# Side-chain swaps in a minibinder against an IrrE N-terminal-like domain

A phenylalanine, sharing a helix with charged neighbours, stood out at this site on the IrrE N-terminal-like domain-containing protein from Cytophagales. Two helices of the 78-residue starting minibinder met it. All structures and outcomes here were computed rather than measured, so experiments might tell a different story.

Target sequence: MNAFDLIRNGGIDVQHVATTLDIELMLYDFGDDVSGVLLRDGDKAKIGYSTQTGLLRQRFTIAHELGHYILNHQRQGVFVDTPEKYFTLFRDSRSSTGEDFQEREANAFGAALLMPRELLIEAATNIYQTGITRNEDYDIVPVLADNFKVSKLAMSIRLTNLDLVW

Starting binder: DDDDDDDDDKEKRLKRRLKSELDDIMKKALGKDDAEEEFLKKADGEEGRRRRRRRMKRVQEAADLFVKLFFKFLKKLN

Structure prediction before any mutation:
Amino acid sequence: MNAFDLIRNGGIDVQHVATTLDIELMLYDFGDDVSGVLLRDGDKAKIGYSTQTGLLRQRFTIAHELGHYILNHQRQGVFVDTPEKYFTLFRDSRSSTGEDFQEREANAFGAALLMPRELLIEAATNIYQTGITRNEDYDIVPVLADNFKVSKLAMSIRLTNLDLVW
Amino acid sequence: DDDDDDDDDKEKRLKRRLKSELDDIMKKALGKDDAEEEFLKKADGEEGRRRRRRRMKRVQEAADLFVKLFFKFLKKLN
Repeated sequence: MNAFDLIRNGGIDVQHVATTLDIELMLYDFGDDVSGVLLRDGDKAKIGYSTQTGLLRQRFTIAHELGHYILNHQRQGVFVDTPEKYFTLFRDSRSSTGEDFQEREANAFGAALLMPRELLIEAATNIYQTGITRNEDYDIVPVLADNFKVSKLAMSIRLTNLDLVW
Repeated sequence: DDDDDDDDDKEKRLKRRLKSELDDIMKKALGKDDAEEEFLKKADGEEGRRRRRRRMKRVQEAADLFVKLFFKFLKKLN
């Protein structure tokens, strides 16, 4: 797949990734404090995500929980991620506590799944080639965020972490 | 040798291959030792931070590889 195919398809299909791995997806009204949950019982896995969040957050929540699953983080029973914890881990890459370590890995995996490095470079290169007359203060972050169907904040963090700021 | 069972069997074979390749990728990225993960949870010194950064980079690279495998899987389904 190239960047044009990804844009045409509306970003990485994280729901399809989950179902391909035989993970059941559940859309729940968790209330105010929960963005998502990974339930793991033997060989069975389920990812719940909240009706209270918009589609971009739901996509990132699924990608985050996929990170926990694929990285085989040792989480017993129900794993609950609150919106406040989610934003804090996303924004603050300097946190080094042991509990935050697994959440940071899940975020990093989810971000890479949604915004793969090679596709980002291709998309940015295409934007530069089509926007060559816009050589001042051009902000590619909103365009890339829309292309990959992620928030501007998530895209900004990803580009910074990859040293792809222009 | 070509009925409706062939399509279901093809998808099941491709899923098993994808899962097997994912396991291989993650083994290389994370290693095979639970002791390292337990050390990384507790470590708060400079060595711990350095090891977490290196592991984080491997995790990100593994995710990039998985995306390539997933698209390869989708292409083979079609």

Every swap was made in the binder, and each mutant was built on and compared with the baseline, meaning the best design up to that point.

## p.Lys41Arg

Binder Lys41, in helix 2, lay against target Gly98 and Gln102, with a backbone-to-backbone hydrogen bond to Gly98. Predicted binding after the swap was about unchanged, so the baseline stayed. Arginine kept only the packing against Gly98, which suggested that the other contacts contributed little.

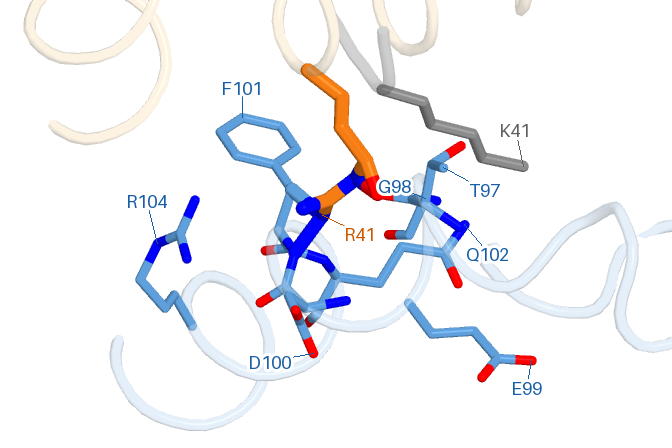
The p.Lys41Arg site, with the old side chain in gray, the new one in orange, and target residues including Gly98, Phe101 and Gln102 in blue. Throughout, dashed lines are the polar contacts of just the one model drawn; the text goes by what most predictions agree on, which may be fewer bonds.

## p.Arg55Met + p.Phe73Leu + p.Leu74Tyr

In binder helix 3, Arg55 touched target Phe101 and formed a salt bridge with Glu105. Binder Phe73 rested on target Thr20, and binder Leu74 grazed target His16. The verdict was that this set seemed to hurt predicted binding.

Met55 kept Phe101 but lost Glu105, Leu73 had no stable partner, and Tyr74 reached His16 and Thr20. The losses probably outweighed the tyrosine's gains, though no single swap could be blamed.

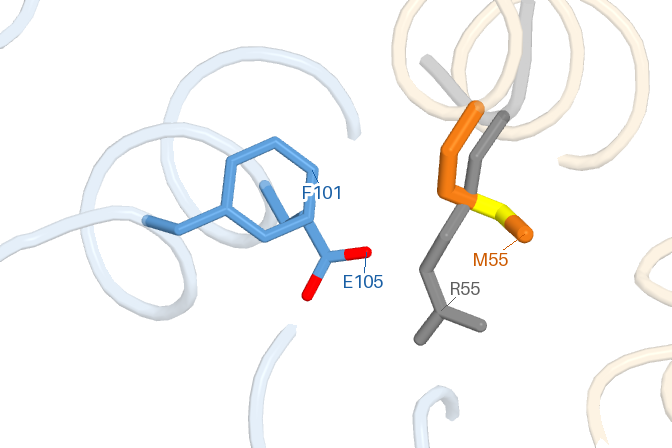
The p.Arg55Met site with target Phe101 and Glu105.

## p.Val59Trp + p.Phe66Tyr + p.Phe71Val

These binder positions all had nonpolar partners: Val59 met target Leu71 and Phe109, Phe66 met target Val17 and Leu113, and Phe71 met target Met1 and Ile12. With the swaps made, predicted binding went down sharply. The binder could not be placed reliably, leaving no new contacts to interpret. Crowding by tryptophan, a buried hydroxyl and a lost ring were all possible causes.

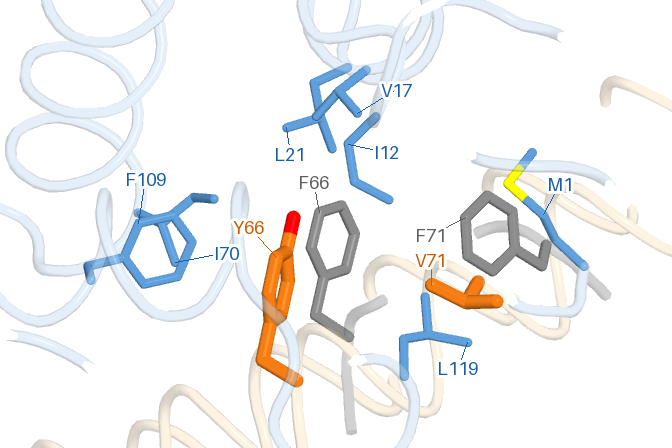
The p.Phe66Tyr and p.Phe71Val sites with target residues including Met1, Ile12, Val17 and Phe109.

## p.Val67Ser

Binder Val67 sat against target Leu113 and Pro116. The swap appeared to impair modelled binding. Serine only brushed those residues and target Ala112, so a small polar group was probably a poor substitute for valine's methyl groups on this greasy patch.

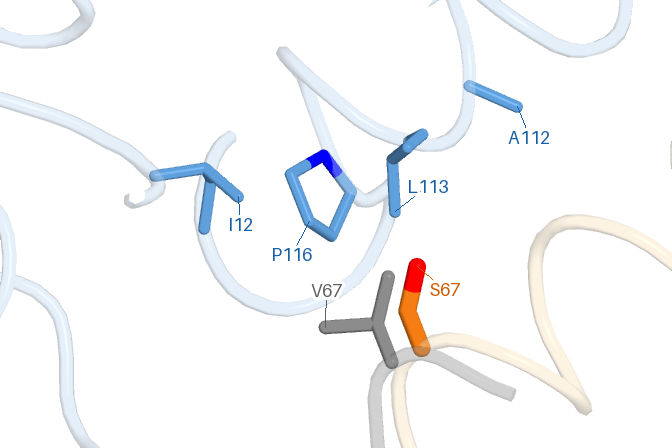
The p.Val67Ser site with target Ile12, Ala112, Leu113 and Pro116.

## p.Val59Gly + p.Phe66Leu + p.Phe70Pro

Binder Val59 and Phe66 together covered target Leu71, Phe109, Val17 and Leu113, while binder Phe70 lay across target His16, Val17 and Thr20. This mutant was predicted to bind far more loosely. No trustworthy bound arrangement emerged. Glycine and proline both tend to destabilize helices, so helix 3 may have lost its shape along with its nonpolar bulk.

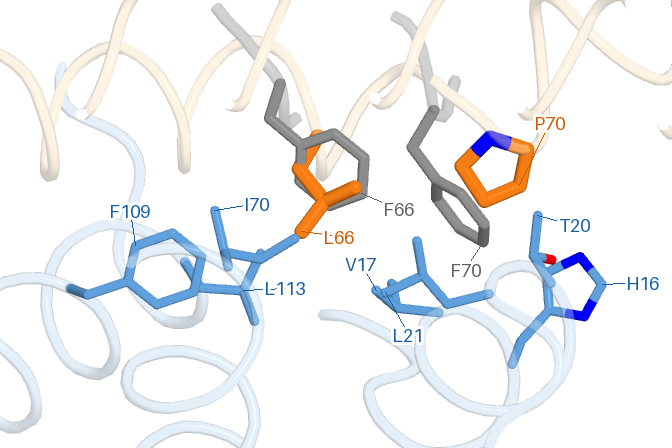
The p.Phe66Leu and p.Phe70Pro sites with target residues including His16, Val17, Thr20 and Leu113.

## p.Arg55Tyr

Binder Arg55 leaned on target Phe101 and Glu105, pairing its charge with the glutamate. Predicted binding after the swap improved, and this mutant became the baseline.

Tyr55 kept both partners and replaced the salt bridge with a hydrogen bond. Its ring probably suited Phe101 while its hydroxyl still satisfied Glu105. Other contacts shifted too: binder Met26 gained target Phe109 and binder Met56 gained Phe101, while binder Val59 traded target Leu71 for Ala108.

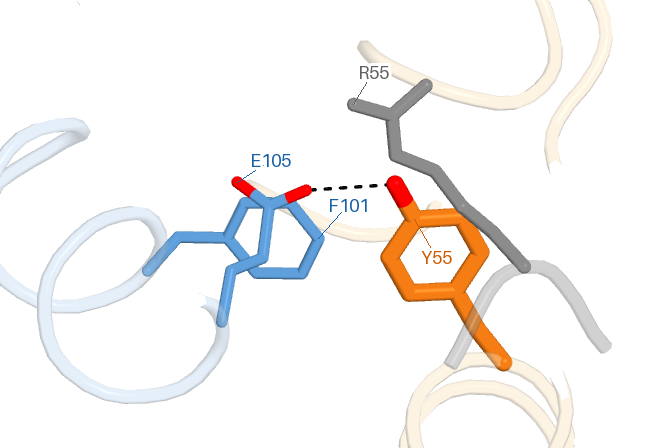
The p.Arg55Tyr site with target Phe101 and Glu105.

## p.Arg52Lys

Binder Arg52 touched target Phe101 and sat near target Arg104, another positive charge. The computed verdict was that the swap seemed not to matter for binding, and it was set aside. Lysine still reached Phe101, suggesting that either long side chain could cover the ring. It avoided the close approach to Arg104, without evident benefit.

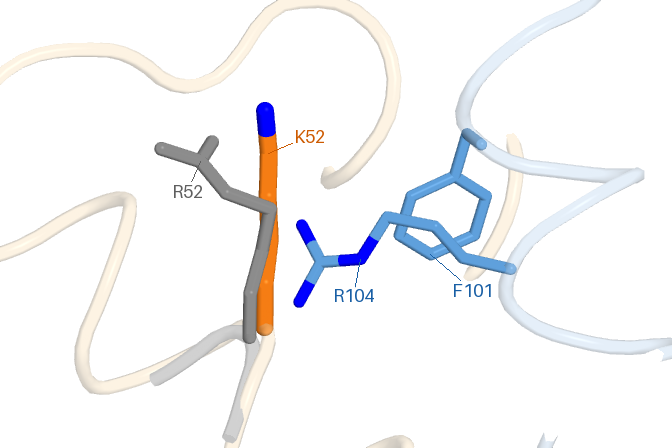
The p.Arg52Lys site with target Phe101 and Arg104.

## p.Phe70Asn

Binder Phe70 spanned His16, Val17 and Thr20 on a target helix. With asparagine there, predicted binding fell steeply. Asn70 made a hydrogen bond to Thr20 but lost the ring's packing, and new contacts elsewhere did not compensate. Broad nonpolar coverage apparently mattered more here than a polar bond.

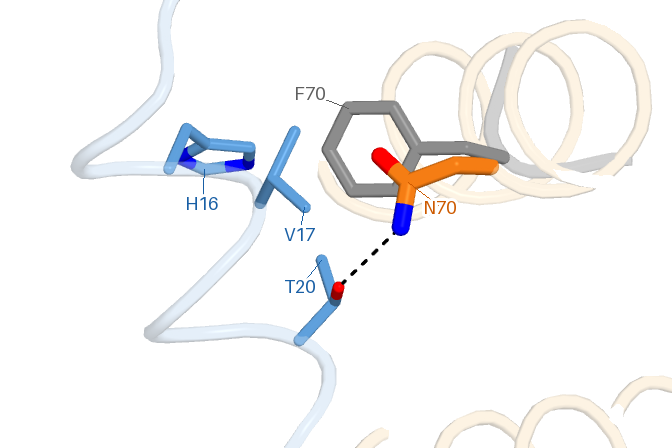
The p.Phe70Asn site with target His16, Val17 and Thr20.

## p.Leu40Ile + p.Phe66Ile + p.Phe73Ala

In the baseline, binder Leu40 touched target Phe101, Phe66 touched target Val17, Ile70 and Leu113, and Phe73 touched target Thr20. The combination appeared to impair modelled binding severely.

Ile40 held on to Phe101, but Ile66 met only target Phe109 and Ala73 made no lasting contact. Removing the two rings was the likeliest cause, although neither swap was tested alone.

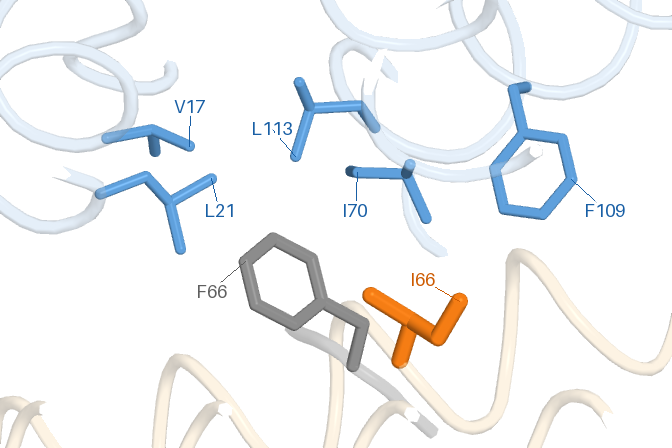
The p.Phe66Ile site with target Val17, Leu21, Ile70, Phe109 and Leu113.

## p.Met26Ile

Binder Met26, in helix 1, nestled against target Ile70, Leu71 and Phe109. This mutant was predicted to bind much like the baseline and was not carried forward. Isoleucine kept Ile70 and Leu71 but missed Phe109, so methionine's extra reach seemed dispensable.

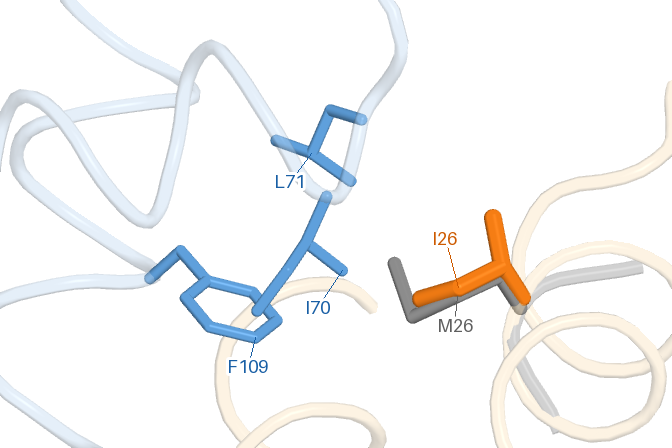
The p.Met26Ile site with target Ile70, Leu71 and Phe109.

## p.Ala63Pro

Binder Ala63 faced target Phe109 and Ala112 from within helix 3. The assessment was that the swap hurt predicted binding badly.

Proline kept both partners, but binder Met56 lost its contact with target Ala108, and binder Gln60 lost its hydrogen bond to that residue's backbone. Lacking an amide hydrogen, proline probably distorted the helix and displaced its neighbours.

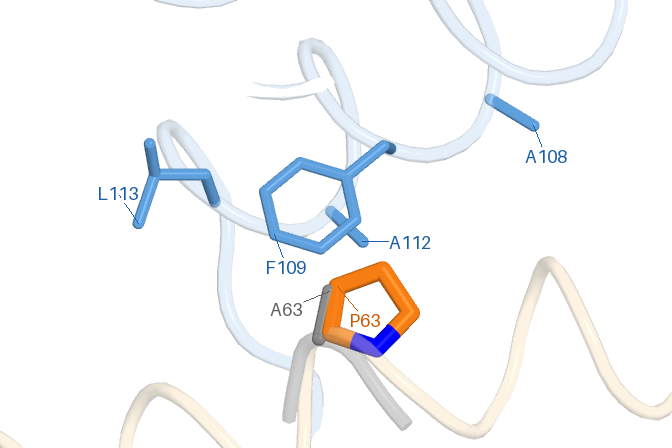
The p.Ala63Pro site with target Ala108, Phe109, Ala112 and Leu113.

## p.Met56Asp

Binder Met56 fitted among target Phe101, Arg104, Glu105 and Ala108. Once aspartate replaced it, computed binding went down a long way. Asp56 formed a salt bridge with Arg104 but gave up the other partners. Despite its charged rim, this spot seemed to need a long nonpolar side chain to fill it.

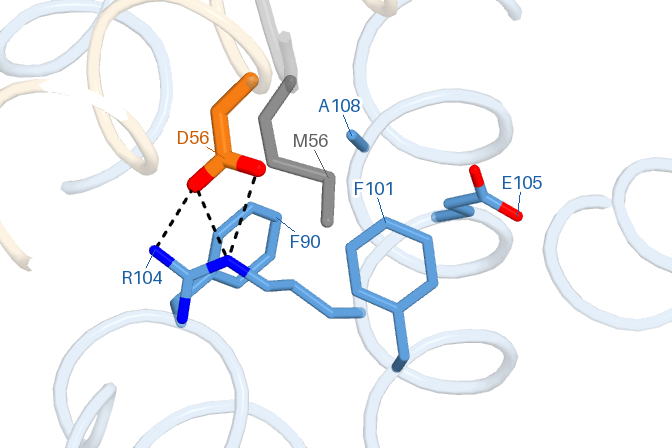
The p.Met56Asp site with target Phe90, Phe101, Arg104, Glu105 and Ala108.

## p.Arg52Phe + p.Met56Asn + p.Leu74Gln

Binder Arg52 and Met56 shared target Phe101, with Met56 also reaching target Arg104, Glu105 and Ala108. Binder Leu74 rested on target His16 in this baseline. The set appeared to weaken predicted binding greatly.

Phe52 met target Ser93, Phe101 and Arg104, and Gln74 hydrogen-bonded to His16, but Asn56 merely skimmed Arg104 and Ala108. Given the aspartate result, losing methionine was a plausible main cause.

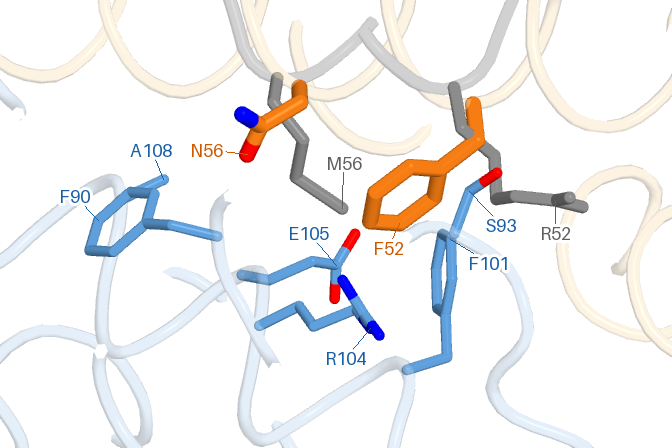
The p.Met56Asn and p.Arg52Phe sites with target residues including Ser93, Phe101, Arg104 and Ala108.

## p.Lys15Arg + p.Leu18Pro + p.Lys19Phe

Binder Lys15 and Lys19 both formed salt bridges with target Asp22 and touched target Thr20 and Leu21, respectively. Binder Leu18 lightly brushed the latter pair. This mutant was predicted to hold the target much more loosely.

Arg15 and Pro18 found no consistent partners, and Phe19 kept only the packing against Leu21. Losing the Asp22 bridges and putting proline in helix 1 could both have contributed.

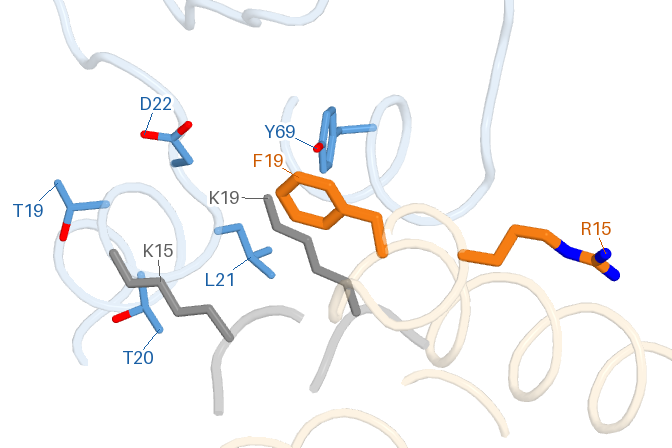
The p.Lys19Phe and p.Lys15Arg sites with target residues including Thr20, Leu21 and Asp22.

## p.Met56Gln + p.Phe70Tyr + p.Phe73Tyr

Binder Met56 lay among target Phe101, Arg104, Glu105 and Ala108. Binder Phe70 covered target His16, Val17 and Thr20, sharing the threonine with binder Phe73. Predicted binding after these swaps was reduced.

Gln56 retained only Ala108, Tyr70 gained a hydrogen bond to His16 but left Thr20, and Tyr73 stayed on Thr20. Binder Tyr55 also lost its hydrogen bond to Glu105. Thinner packing probably cost more than the added polarity returned.

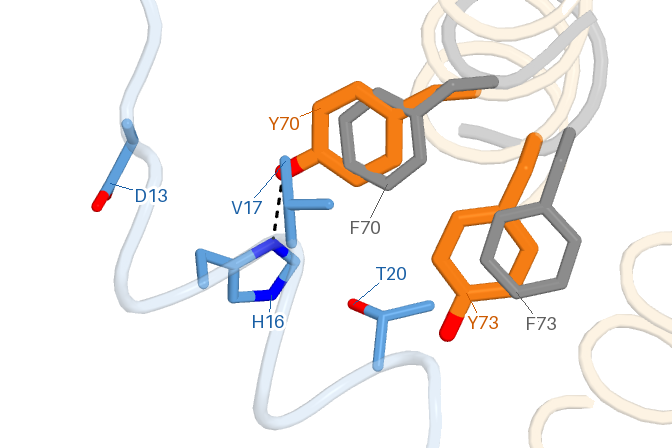
The p.Phe70Tyr and p.Phe73Tyr sites with target Asp13, His16, Val17 and Thr20.

## p.Arg49Glu + p.Arg52Lys + p.Gln60Glu

Binder Arg49 had no regular partner, and binder Arg52 touched target Phe101 near Arg104. Binder Gln60 lay on target Ala108 and Ala112, hydrogen-bonding to the Ala108 backbone and target Arg158. The verdict was that this set seemed to help predicted binding, and it became the baseline.

Glu49 formed a salt bridge with Arg104, Glu60 formed one with Arg158 while still touching both alanines, and Lys52 kept Phe101. Better charge matching was the likely reason. Since p.Arg52Lys alone had been neutral, the glutamates looked more important, but their contributions could not be separated.

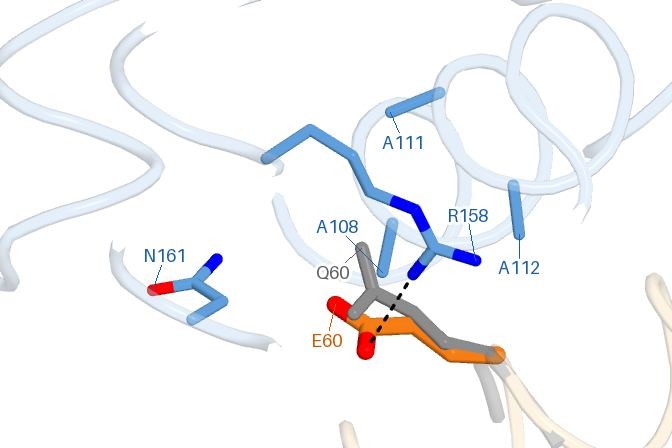
The p.Gln60Glu site with target residues including Ala108, Ala112 and Arg158.

## p.Glu49Trp

Binder Glu49 was paired with target Arg104. The swap appeared to impair modelled binding, so glutamate stayed. Tryptophan lost the salt bridge and only grazed target Asp92 and Ser93, suggesting that charge was more useful than bulk here.

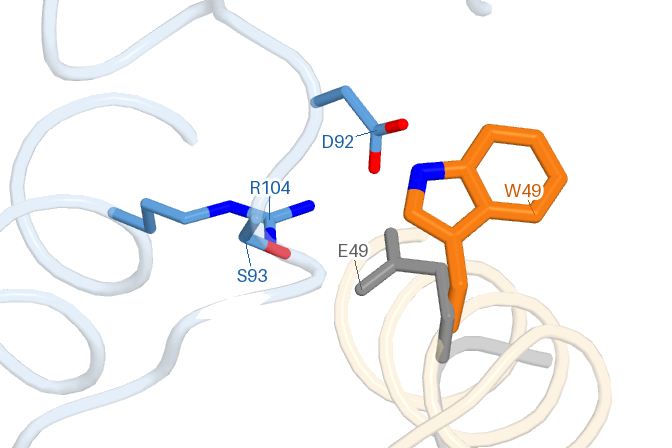
The p.Glu49Trp site with target Asp92, Ser93 and Arg104.

## The resulting design and the target's preferences

The best design overall carried p.Arg49Glu + p.Arg52Lys + p.Arg55Tyr + p.Gln60Glu. It was predicted to bind far better than the start, with a confidently modelled interface.

Final binder: DDDDDDDDDKEKRLKRRLKSELDDIMKKALGKDDAEEEFLKKADGEEGERRKRRYMKRVEEAADLFVKLFFKFLKKLN

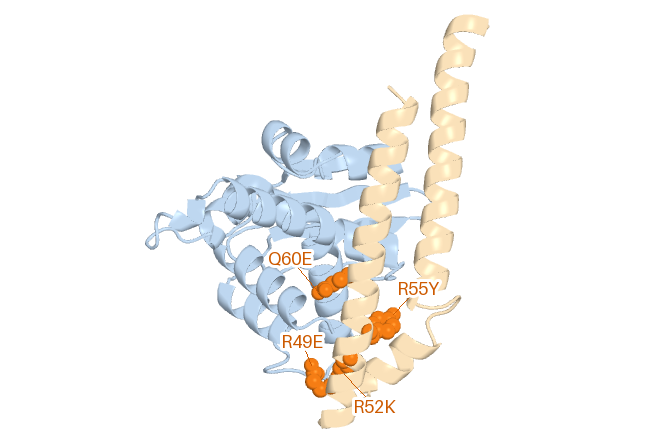
The whole final complex, with the target in pale blue, the binder in pale orange, and side chains that differ from the start as orange spheres.

The predictions favored a nonpolar face along binder helix 3. Single swaps supported a long methionine at 56, a helix-friendly alanine at 63, valine at 67 against target Leu113 and Pro116, and phenylalanine at 70 over target His16, Val17 and Thr20. The case for keeping binder Val59, Phe66, Phe71 and Phe73 rested on combined mutants.

Around that face, they favored tyrosine at binder position 55, serving both target Phe101 and Glu105. Complementary charges also fared well, though mostly tested in groups: binder Glu49 for target Arg104, binder Glu60 for target Arg158, and binder Lys15 and Lys19 for target Asp22. Binder positions 26, 41 and 52 tolerated conservative swaps.

The predictions argued against proline in the contacting helices, shrinking the aromatic side chains, and trading nonpolar packing for short polar groups, even when that bought a hydrogen bond or salt bridge.